# Mutating a minibinder against a carrier domain-containing protein

Our target is a carrier domain-containing protein, or possibly one domain of it.

Target sequence: MYLAKVKEIAANILFLDSSDDIESDASFEEIGFSSIDFIDFCYEVKAQINPGIEPHDIWPFTKLLIDPQFCTEGCWTEVGKELVNEILGVDSSVEVNPKSLDKYWTPKFCAQRIEAVLNA

Starting binder sequence: SSLLALGKLREAVAEYMRAARLAKRMDDPKAYERALVAARESFLELGADEELADELVDAVEDYADTGDVEKAKEVLKKVQELEEEEANN

Predicted structure:
């Protein structure tokens, strides 16, 4: 539902000619976002989609990374592994490194998060 | 002859447009002022004359105030055309 809008926002932030150049499965870093661009993206989601959407709705891993129930000393616990893989929608056998989480921050994931938040 | 580098001035304008916009949205006037000063200095170092540098800073300010992406793209296209003209001379 929101993938096309997410790609449009991303393309506009980078001043690209077309949102069709945005790969839905590429990370925002691979697309060319800096840390400033992620902040702008969140502002544009509020302005163009819904002002009630917060950064943690789209990227919910910050609290998991600091909670010892889910992550200790840079490693997921068993519960953390299951929750992270469920949130990302990846197979339970996939090993997700806490230090490379940003590669999963894609337009497709972001659109799925927005859909989940607004339809909850 | 021109010292404008292919694509470097356009890239600088785009980057300062984004930086100035963010400083405005975060209500950080010191960061905003630093971004505009740095932008002008960068444009001059990349080969813009003083008139062009001032026009580009005005465009950065306008984008920071409005978020008008289409107007910003028009500015960036004009900069790219200027760089291409200088490369051909």
């Amino acid at each position: 539902m929101y993938l096309a809008k997410v790609k449009e926002i991303a393309a506009n932030i980078l001043f690209l000619d077309s949102s069709d150049d945005i790969e839905s499965d590429a990370s925002f870093e691979e697309i060319g976002f800096s840390s400033i661009d992620f902040i702008d993206f969140c502002y544009e989601v509020k302005a163009q989609i819904n002002p009630g959407i917060e950064p943690h709705d789209i990227w919910p891993f910050t609290k998991l990374l600091i909670d010892p129930q889910f992550c200790t000393e840079g490693c997921w616990t068993e519960v953390g592994k299951e929750l992270v893989n469920e949130i990302l929608g990846v197979d339970s056998s996939v090993e997700v490194n806490p230090k490379s989480l940003d590669k999963y921050w894609t337009p497709k994931f972001c659109a799925q998060r927005i859909e989940a938040v607004l339809n909850a | 002859s021109s010292l404008l580098a292919l694509g470097k001035l356009r890239e600088a304008v785009a980057e300062y447009m984004r930086a100035a916009r963010l400083a405005k949205r975060m209500d950080d006037p010191k960061a905003y002022e630093r971004a505009l000063v740095a932008a002008r200095e960068s444009f001059l170092e990349l080969g813009a004359d003083e008139e062009l540098a001032d026009e580009l800073v005005d465009a950065v300010e306008d984008y920071a105030d409005t978020g008008d992406v289409e107007k910003a793209k028009e500015v960036l296209k004009k900069v790219q055309e200027l760089e291409e003209e200088e490369a051909n001379n």

Every structure and binding effect here is computed, and confirming any of them would take an experiment.

## 1. A72M

We begin in the binder's fourth helix, where A72 rests against the target's F15. Upon A72M, the complex is predicted to form far less readily. No reliable binding arrangement emerges, perhaps because methionine needs more room than the aromatic ring leaves. The starting design remains our parent sequence.

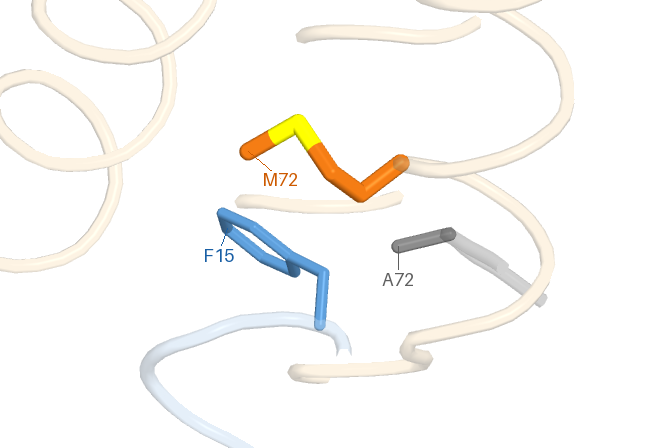
A72M beside target F15, with the old side chain in gray, the new one in orange and target residues in blue. Only one of the repeated predictions is pictured each time, with dashes for its possible hydrogen bonds; some don't hold up in repeat predictions, and the text doesn't count them.

## 2. L22E/L76I

L22, in the binder's first helix, contacts target I36, I39 and Y43, while L76, in the fourth, meets target F15. Against the target, this mutant is predicted to perform far worse than the parent sequence. Its placement is uncertain. A charge on that hydrophobic patch could be costly, but so could reshaping position 76.

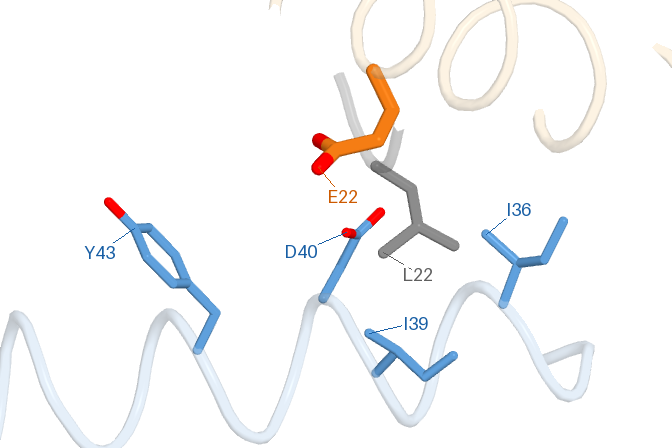
L22E with target I36, I39, D40 and Y43.

## 3. A14L/R25K/M26V/A72I

The binder's A14 and A72 both touch target F15. R25 lies against target Y43 and pairs with target E44, and M26 grazes that same tyrosine. So here's the deal with this mutant: predicted binding is far worse. It finds no convincing fit, possibly because enlarging both alanines crowds out the phenylalanine.

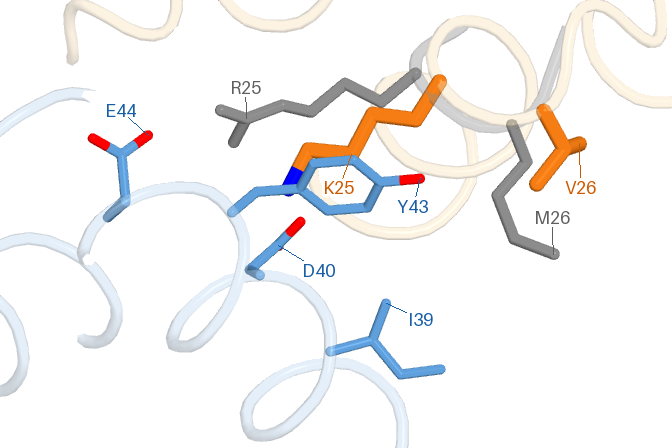
R25K/M26V overlaid on the parent pose, with target I39, D40, Y43 and E44.

## 4. L6E/M17R/D62E

Of these binder residues, only M17 has a steady partner, the target's F15. With these mutations, the modelled complex forms much less readily, and its geometry is unresolved. Putting a charge beside the ring is the natural suspect, although M17R is not tested alone.

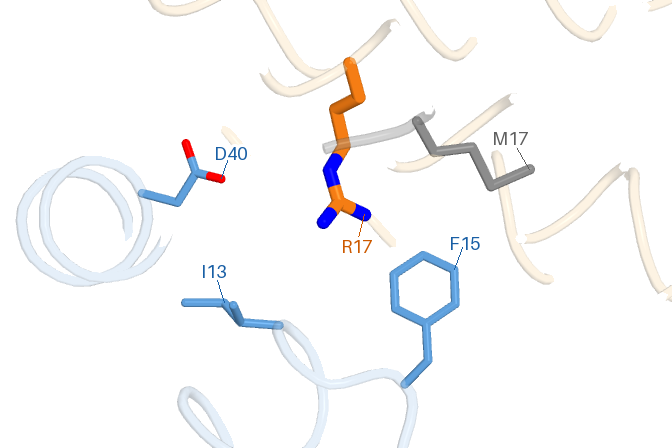
M17R with target I13, F15 and D40.

## 5. L22G/M26Q

Back in the first helix, L22 covers target I36, I39 and Y43, and M26 just reaches the tyrosine. This mutant is predicted to outperform the parent sequence, and it becomes the new parent.

G22 only brushes target I36, while Q26 settles against target I39. Elsewhere, binder R18 gains a hydrogen bond to the backbone of target G32, and binder R25 adds a salt bridge to target D40 and a backbone hydrogen bond to target Y43. Removing the leucine may let the helix sit more snugly, though either mutation could contribute.

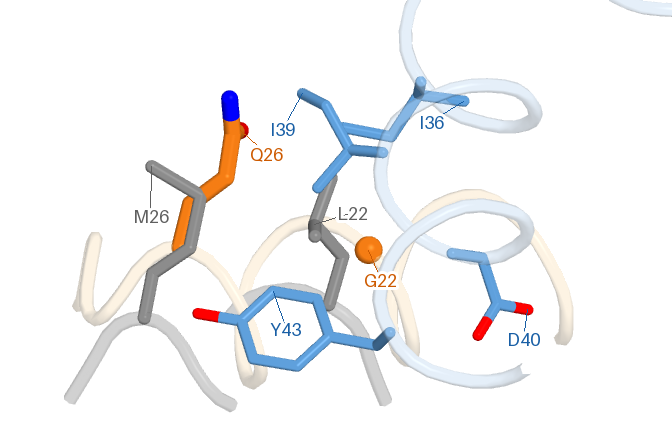
L22G/M26Q with target I36, I39, D40 and Y43.

## 6. R18L/K73H

Both binder residues touch target F15. R18 also bonds to the target's D37 and G32 backbone, and K73 to its L16 backbone. Here's the deal: we expect this mutant to bind far more weakly. No dependable pose appears. Leucine cannot make arginine's polar bonds, and histidine may lack lysine's reach.

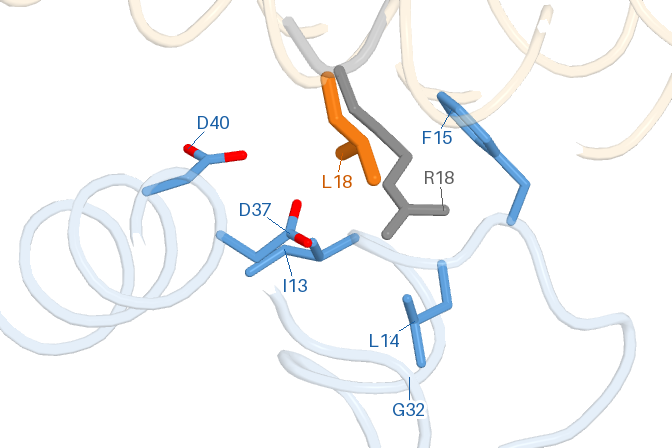
R18L overlaid on the parent pose, with target I13, L14, F15, G32, D37 and D40.

## 7. R10M/R21H/Y63F/L76F

The binder's Y63, in the third helix, and L76 lie against target F15, which binder R10 merely skims. R21 lightly touches target D40 and E44. Upon these mutations, the complex is computed to form far less readily. With no clear interface to inspect, we cannot assign a cause.

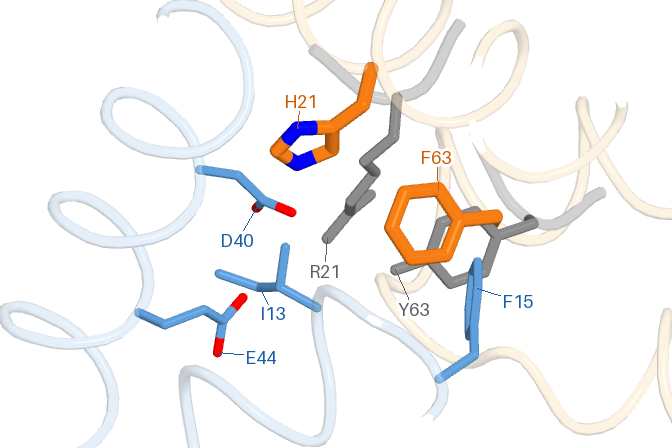
R21H/Y63F overlaid on the parent pose, with target I13, F15, D40 and E44.

## 8. K73T

Now K73 changes alone. It leans on target F15 and hydrogen-bonds to the backbone of target L16. Against the target, K73T is predicted to fare far worse than the parent sequence. The binder has no well-defined position, and threonine is probably too short to serve both contacts.

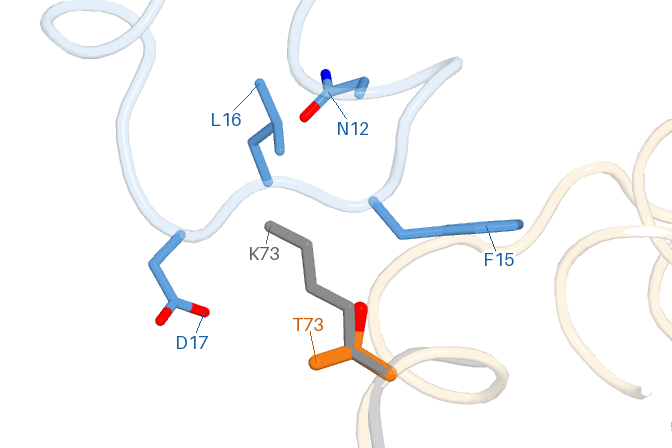
K73T overlaid on the parent pose, with target N12, F15, L16 and D17.

## 9. R21H

Next comes R21 by itself, at the fringe of target D40 and E44. The story with R21H is that predicted binding is far worse. Histidine does hydrogen-bond to target D40, but the binder shifts, losing the hydrogen bonds from R18 to target G32 and from R25 to target Y43. The local gain seems to cost more elsewhere.

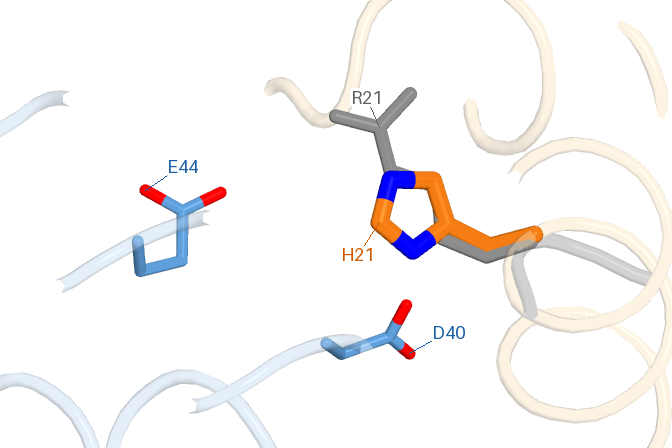
R21H with target D40 and E44.

## 10. R21K

The same arginine, loosely touching target D40 and E44, now becomes lysine. Upon R21K, the complex is predicted to form more readily, so we carry it forward. K21 nestles against target D40 and makes salt bridges with both acids, suggesting that lysine places its charge better in this setting.

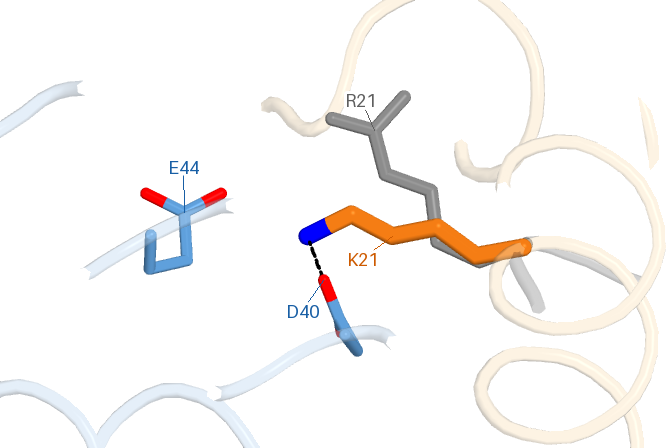
R21K with target D40 and E44.

## 11. R18Y/K21Y

R18 engages target F15, G32 and D37, while K21 pairs with target D40 and E44. In the prediction, this mutant performs far below the parent sequence. It has no trustworthy pose, plausibly because neutral tyrosines cannot replace the salt bridges to this acidic surface.

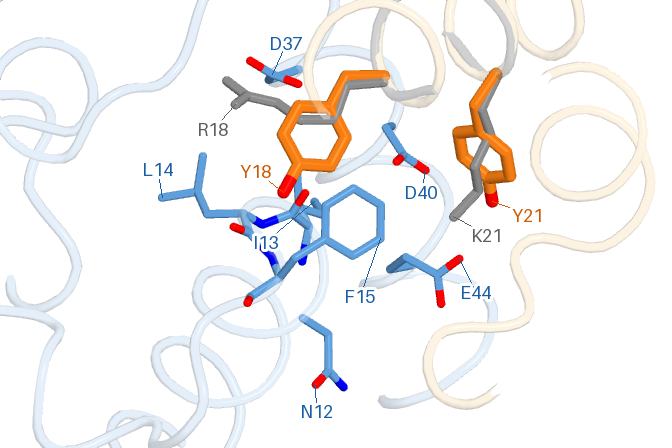
R18Y/K21Y overlaid on the parent pose, with target residues including F15, D37, D40 and E44.

## 12. R10V/R18Y/R25E/L76W

R10 skims target F15, L76 presses against it, and R18 holds target F15, G32 and D37. R25 contacts target Y43 and pairs with the target's D40 and E44. So here's the deal: modelled binding is far weaker, with no settled arrangement. Glutamate facing acids probably brings repulsion, though the other mutations may hurt too.

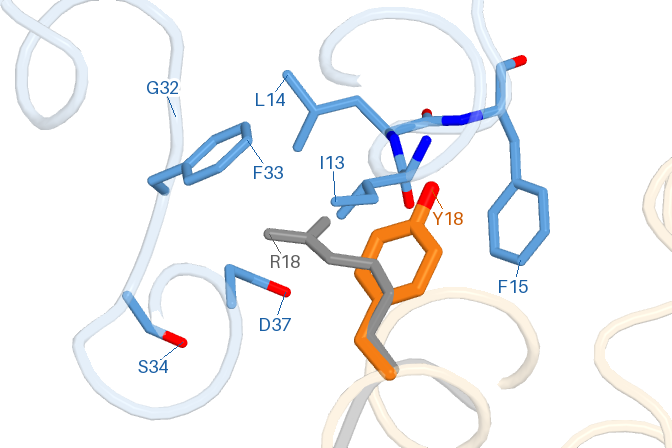
R18Y overlaid on the parent pose, with target residues including F15, G32 and D37.

## 13. K21N

We return to K21 and its salt bridges with target D40 and E44. With K21N, the complex is expected to form much less readily. The binder cannot be placed reliably. Asparagine is short and neutral, so, together with the histidine result, this suggests that the position needs reach and positive charge.

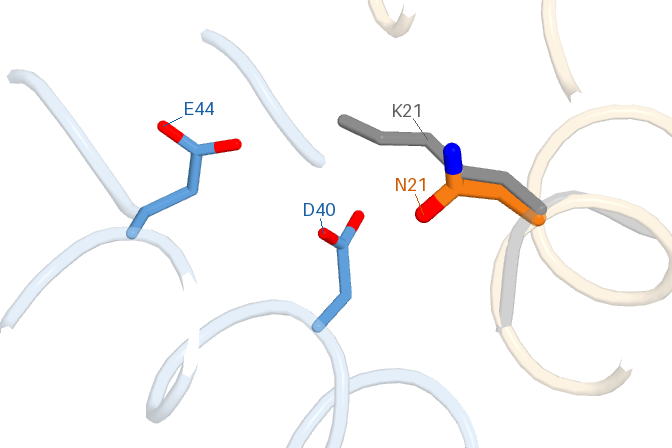
K21N overlaid on the parent pose, with target D40 and E44.

## 14. K21R/R25I/A35I/E86D

K21 and R25 both pair with target D40 and E44, and R25 also meets target Y43. The binder's A35 and E86 make no lasting contact. Against the target, this mutant is predicted to do better than the parent sequence, and we keep all its mutations.

The restored R21 retains the salt bridges, I25 lies across target I39, D40 and Y43, and I35 and D86 stay off the interface. Hydrophobic contact at 25 may pay off while position 21 handles the acids, but no mutation is isolated here.

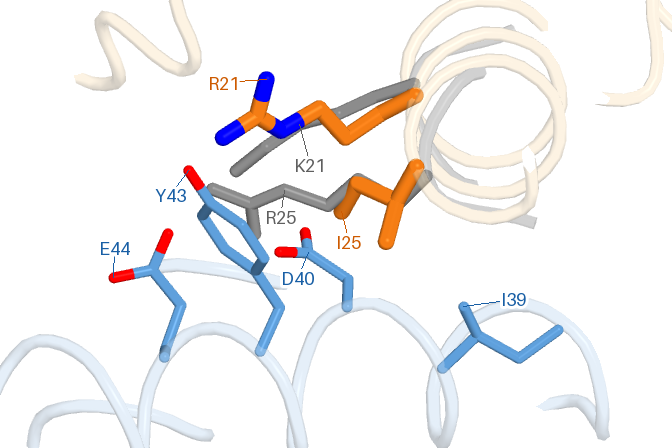
K21R/R25I with target I39, D40, Y43 and E44.

## 15. R18W/K73F

These binder residues both touch target F15, with R18 bonding to target G32 and D37, and K73 to target L16. The upshot for this mutant is far poorer predicted binding. No credible pose emerges, and aromatic bulk seems a poor substitute for those polar bonds.

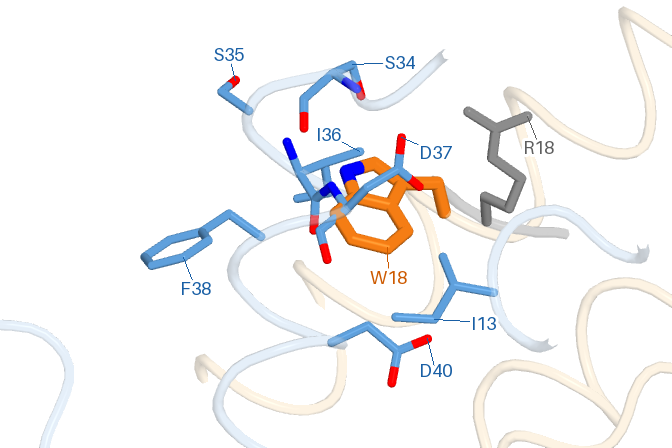
R18W overlaid on the parent pose, with target residues including I13, S34, I36, D37 and D40.

## 16. L3E/I25K/D58E

I25 sits on target I39, D40 and Y43, whereas binder L3 and D58 have no steady target partner. Upon these mutations, the modelled complex forms far less readily and lacks a clear geometry. Arginine was tolerated at 25, so positive charge alone is an unlikely explanation. Lysine may fit poorly, or the other mutations may matter.

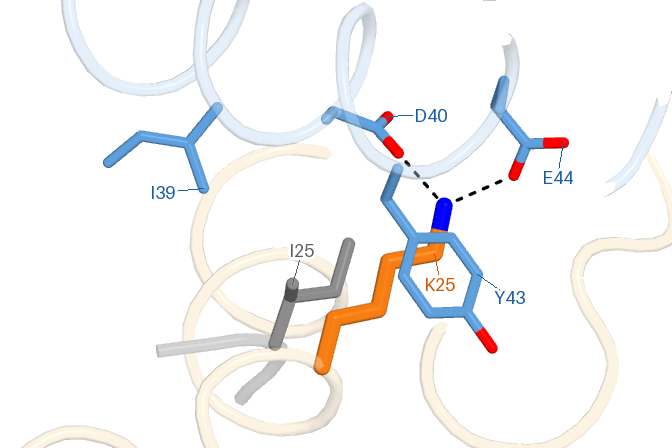
I25K with target I39, D40, Y43 and E44.

## 17. A14R/G22L/I25K/V69D

A14 touches target F15, G22 brushes target I36 and I39, I25 covers target I39, D40 and Y43, and V69 meets target N12. This mutant's predicted performance falls far short of the parent sequence. Its placement is again uncertain. Arginine could crowd the phenylalanine, and aspartate could repel the target's acids, but we cannot separate the effects.

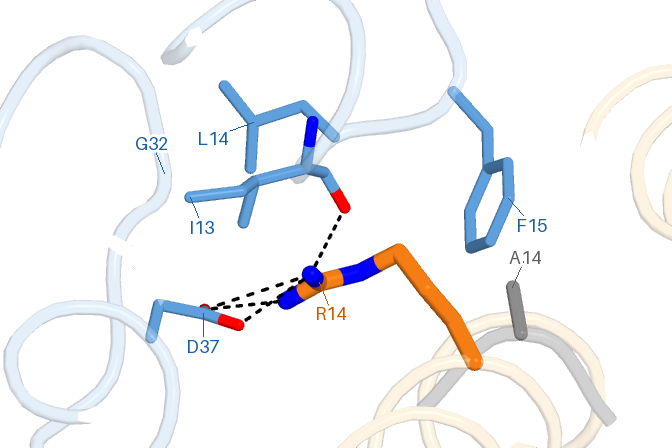
A14R with target I13, L14, F15, G32 and D37.

## 18. A19K/A23L/V69K

In the first helix, A19 and A23 only graze target I36. In the fourth, V69 rests on target N12. So here's the deal with this mutant: it is predicted to bind better, and it becomes the parent sequence.

K19 still only grazes target I36, but L23 now sits against it. K69 contacts target N12 and I13 and forms salt bridges with target D40 and E44, while binder K73 gains a hydrogen bond to target N12. Both the added packing and the charge pairing may help.

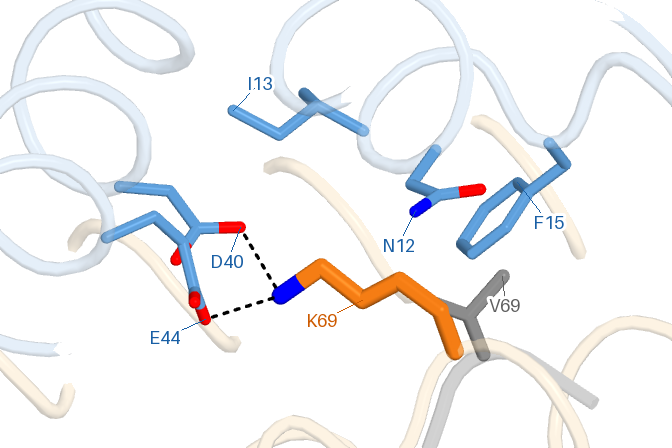
V69K with target N12, I13, F15, D40 and E44.

## 19. R10S/I25R/K69M/E70L

R10 skims target F15, I25 covers target I39, D40 and Y43, and K69 spans target N12, I13, D40 and E44. Binder E70 has no steady contact. Upon these mutations, the complex is predicted to form far less readily.

R25 regains its salt bridges and touches target Y43, while S10 and L70 make no lasting contact. M69 meets target N12 and F15 but cannot pair with the acids. Binder R21 also loses target D40, and K73 loses its bond to target N12. These losses probably outweigh the gains, and we keep the parent sequence.

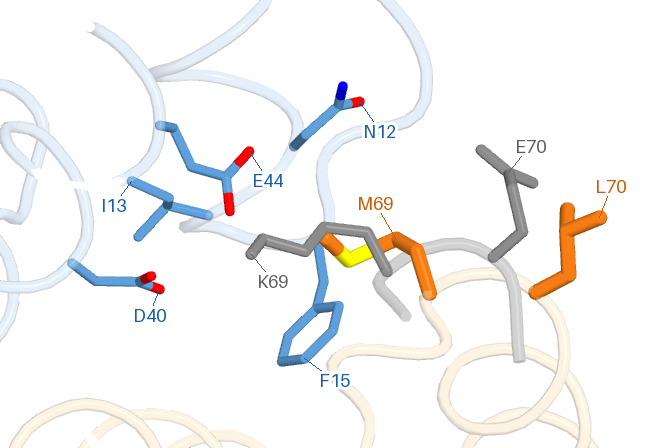
K69M/E70L with target N12, I13, F15, D40 and E44.

## What this target wants from a binder

The best design is mutant 18, predicted to bind far better than the start. Altogether it carries A19K/L22G/A23L/R25I/M26Q/A35I/V69K/E86D.

Final binder sequence: SSLLALGKLREAVAEYMRKARGLKIQDDPKAYERILVAARESFLELGADEELADELVDAVEDYADTGDKEKAKEVLKKVQELEEEDANN

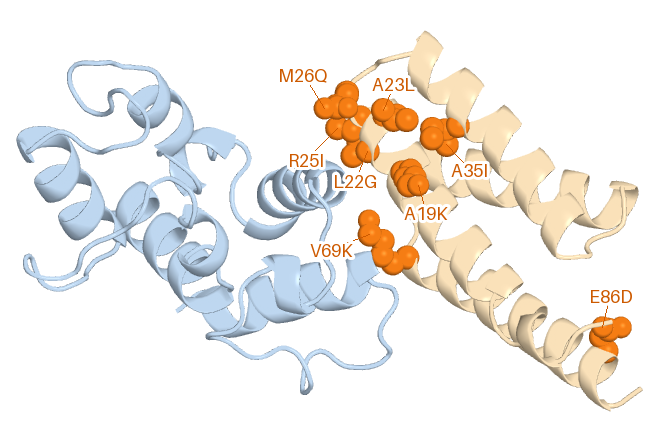
The final complex, with the target in pale blue, the binder in pale orange and side chains that differ from the start as orange spheres.

The predictions favor a close-fitting pocket around target F15, built from binder A14, M17, R18, Y63, A72, K73 and L76. Position 72, and probably 14, should stay small, with hydrophobic side chains at 17 and 76. Long, basic residues suit 18 and 73, where they line the pocket and bond to the target's backbone, with R18 also pairing with target D37.

Opposite target D40 and E44, the predictions favor lysine or arginine at 21 and lysine at 69. Across target I36, I39 and Y43, they favor packing from binder L23, I25 and Q26 beside a tiny G22, although each of these arrived with other mutations.

They argue against crowding the phenylalanine pocket, shortening the side chains at 21 or 73 and, more tentatively, replacing R18 or bringing acidic residues to this already acidic face.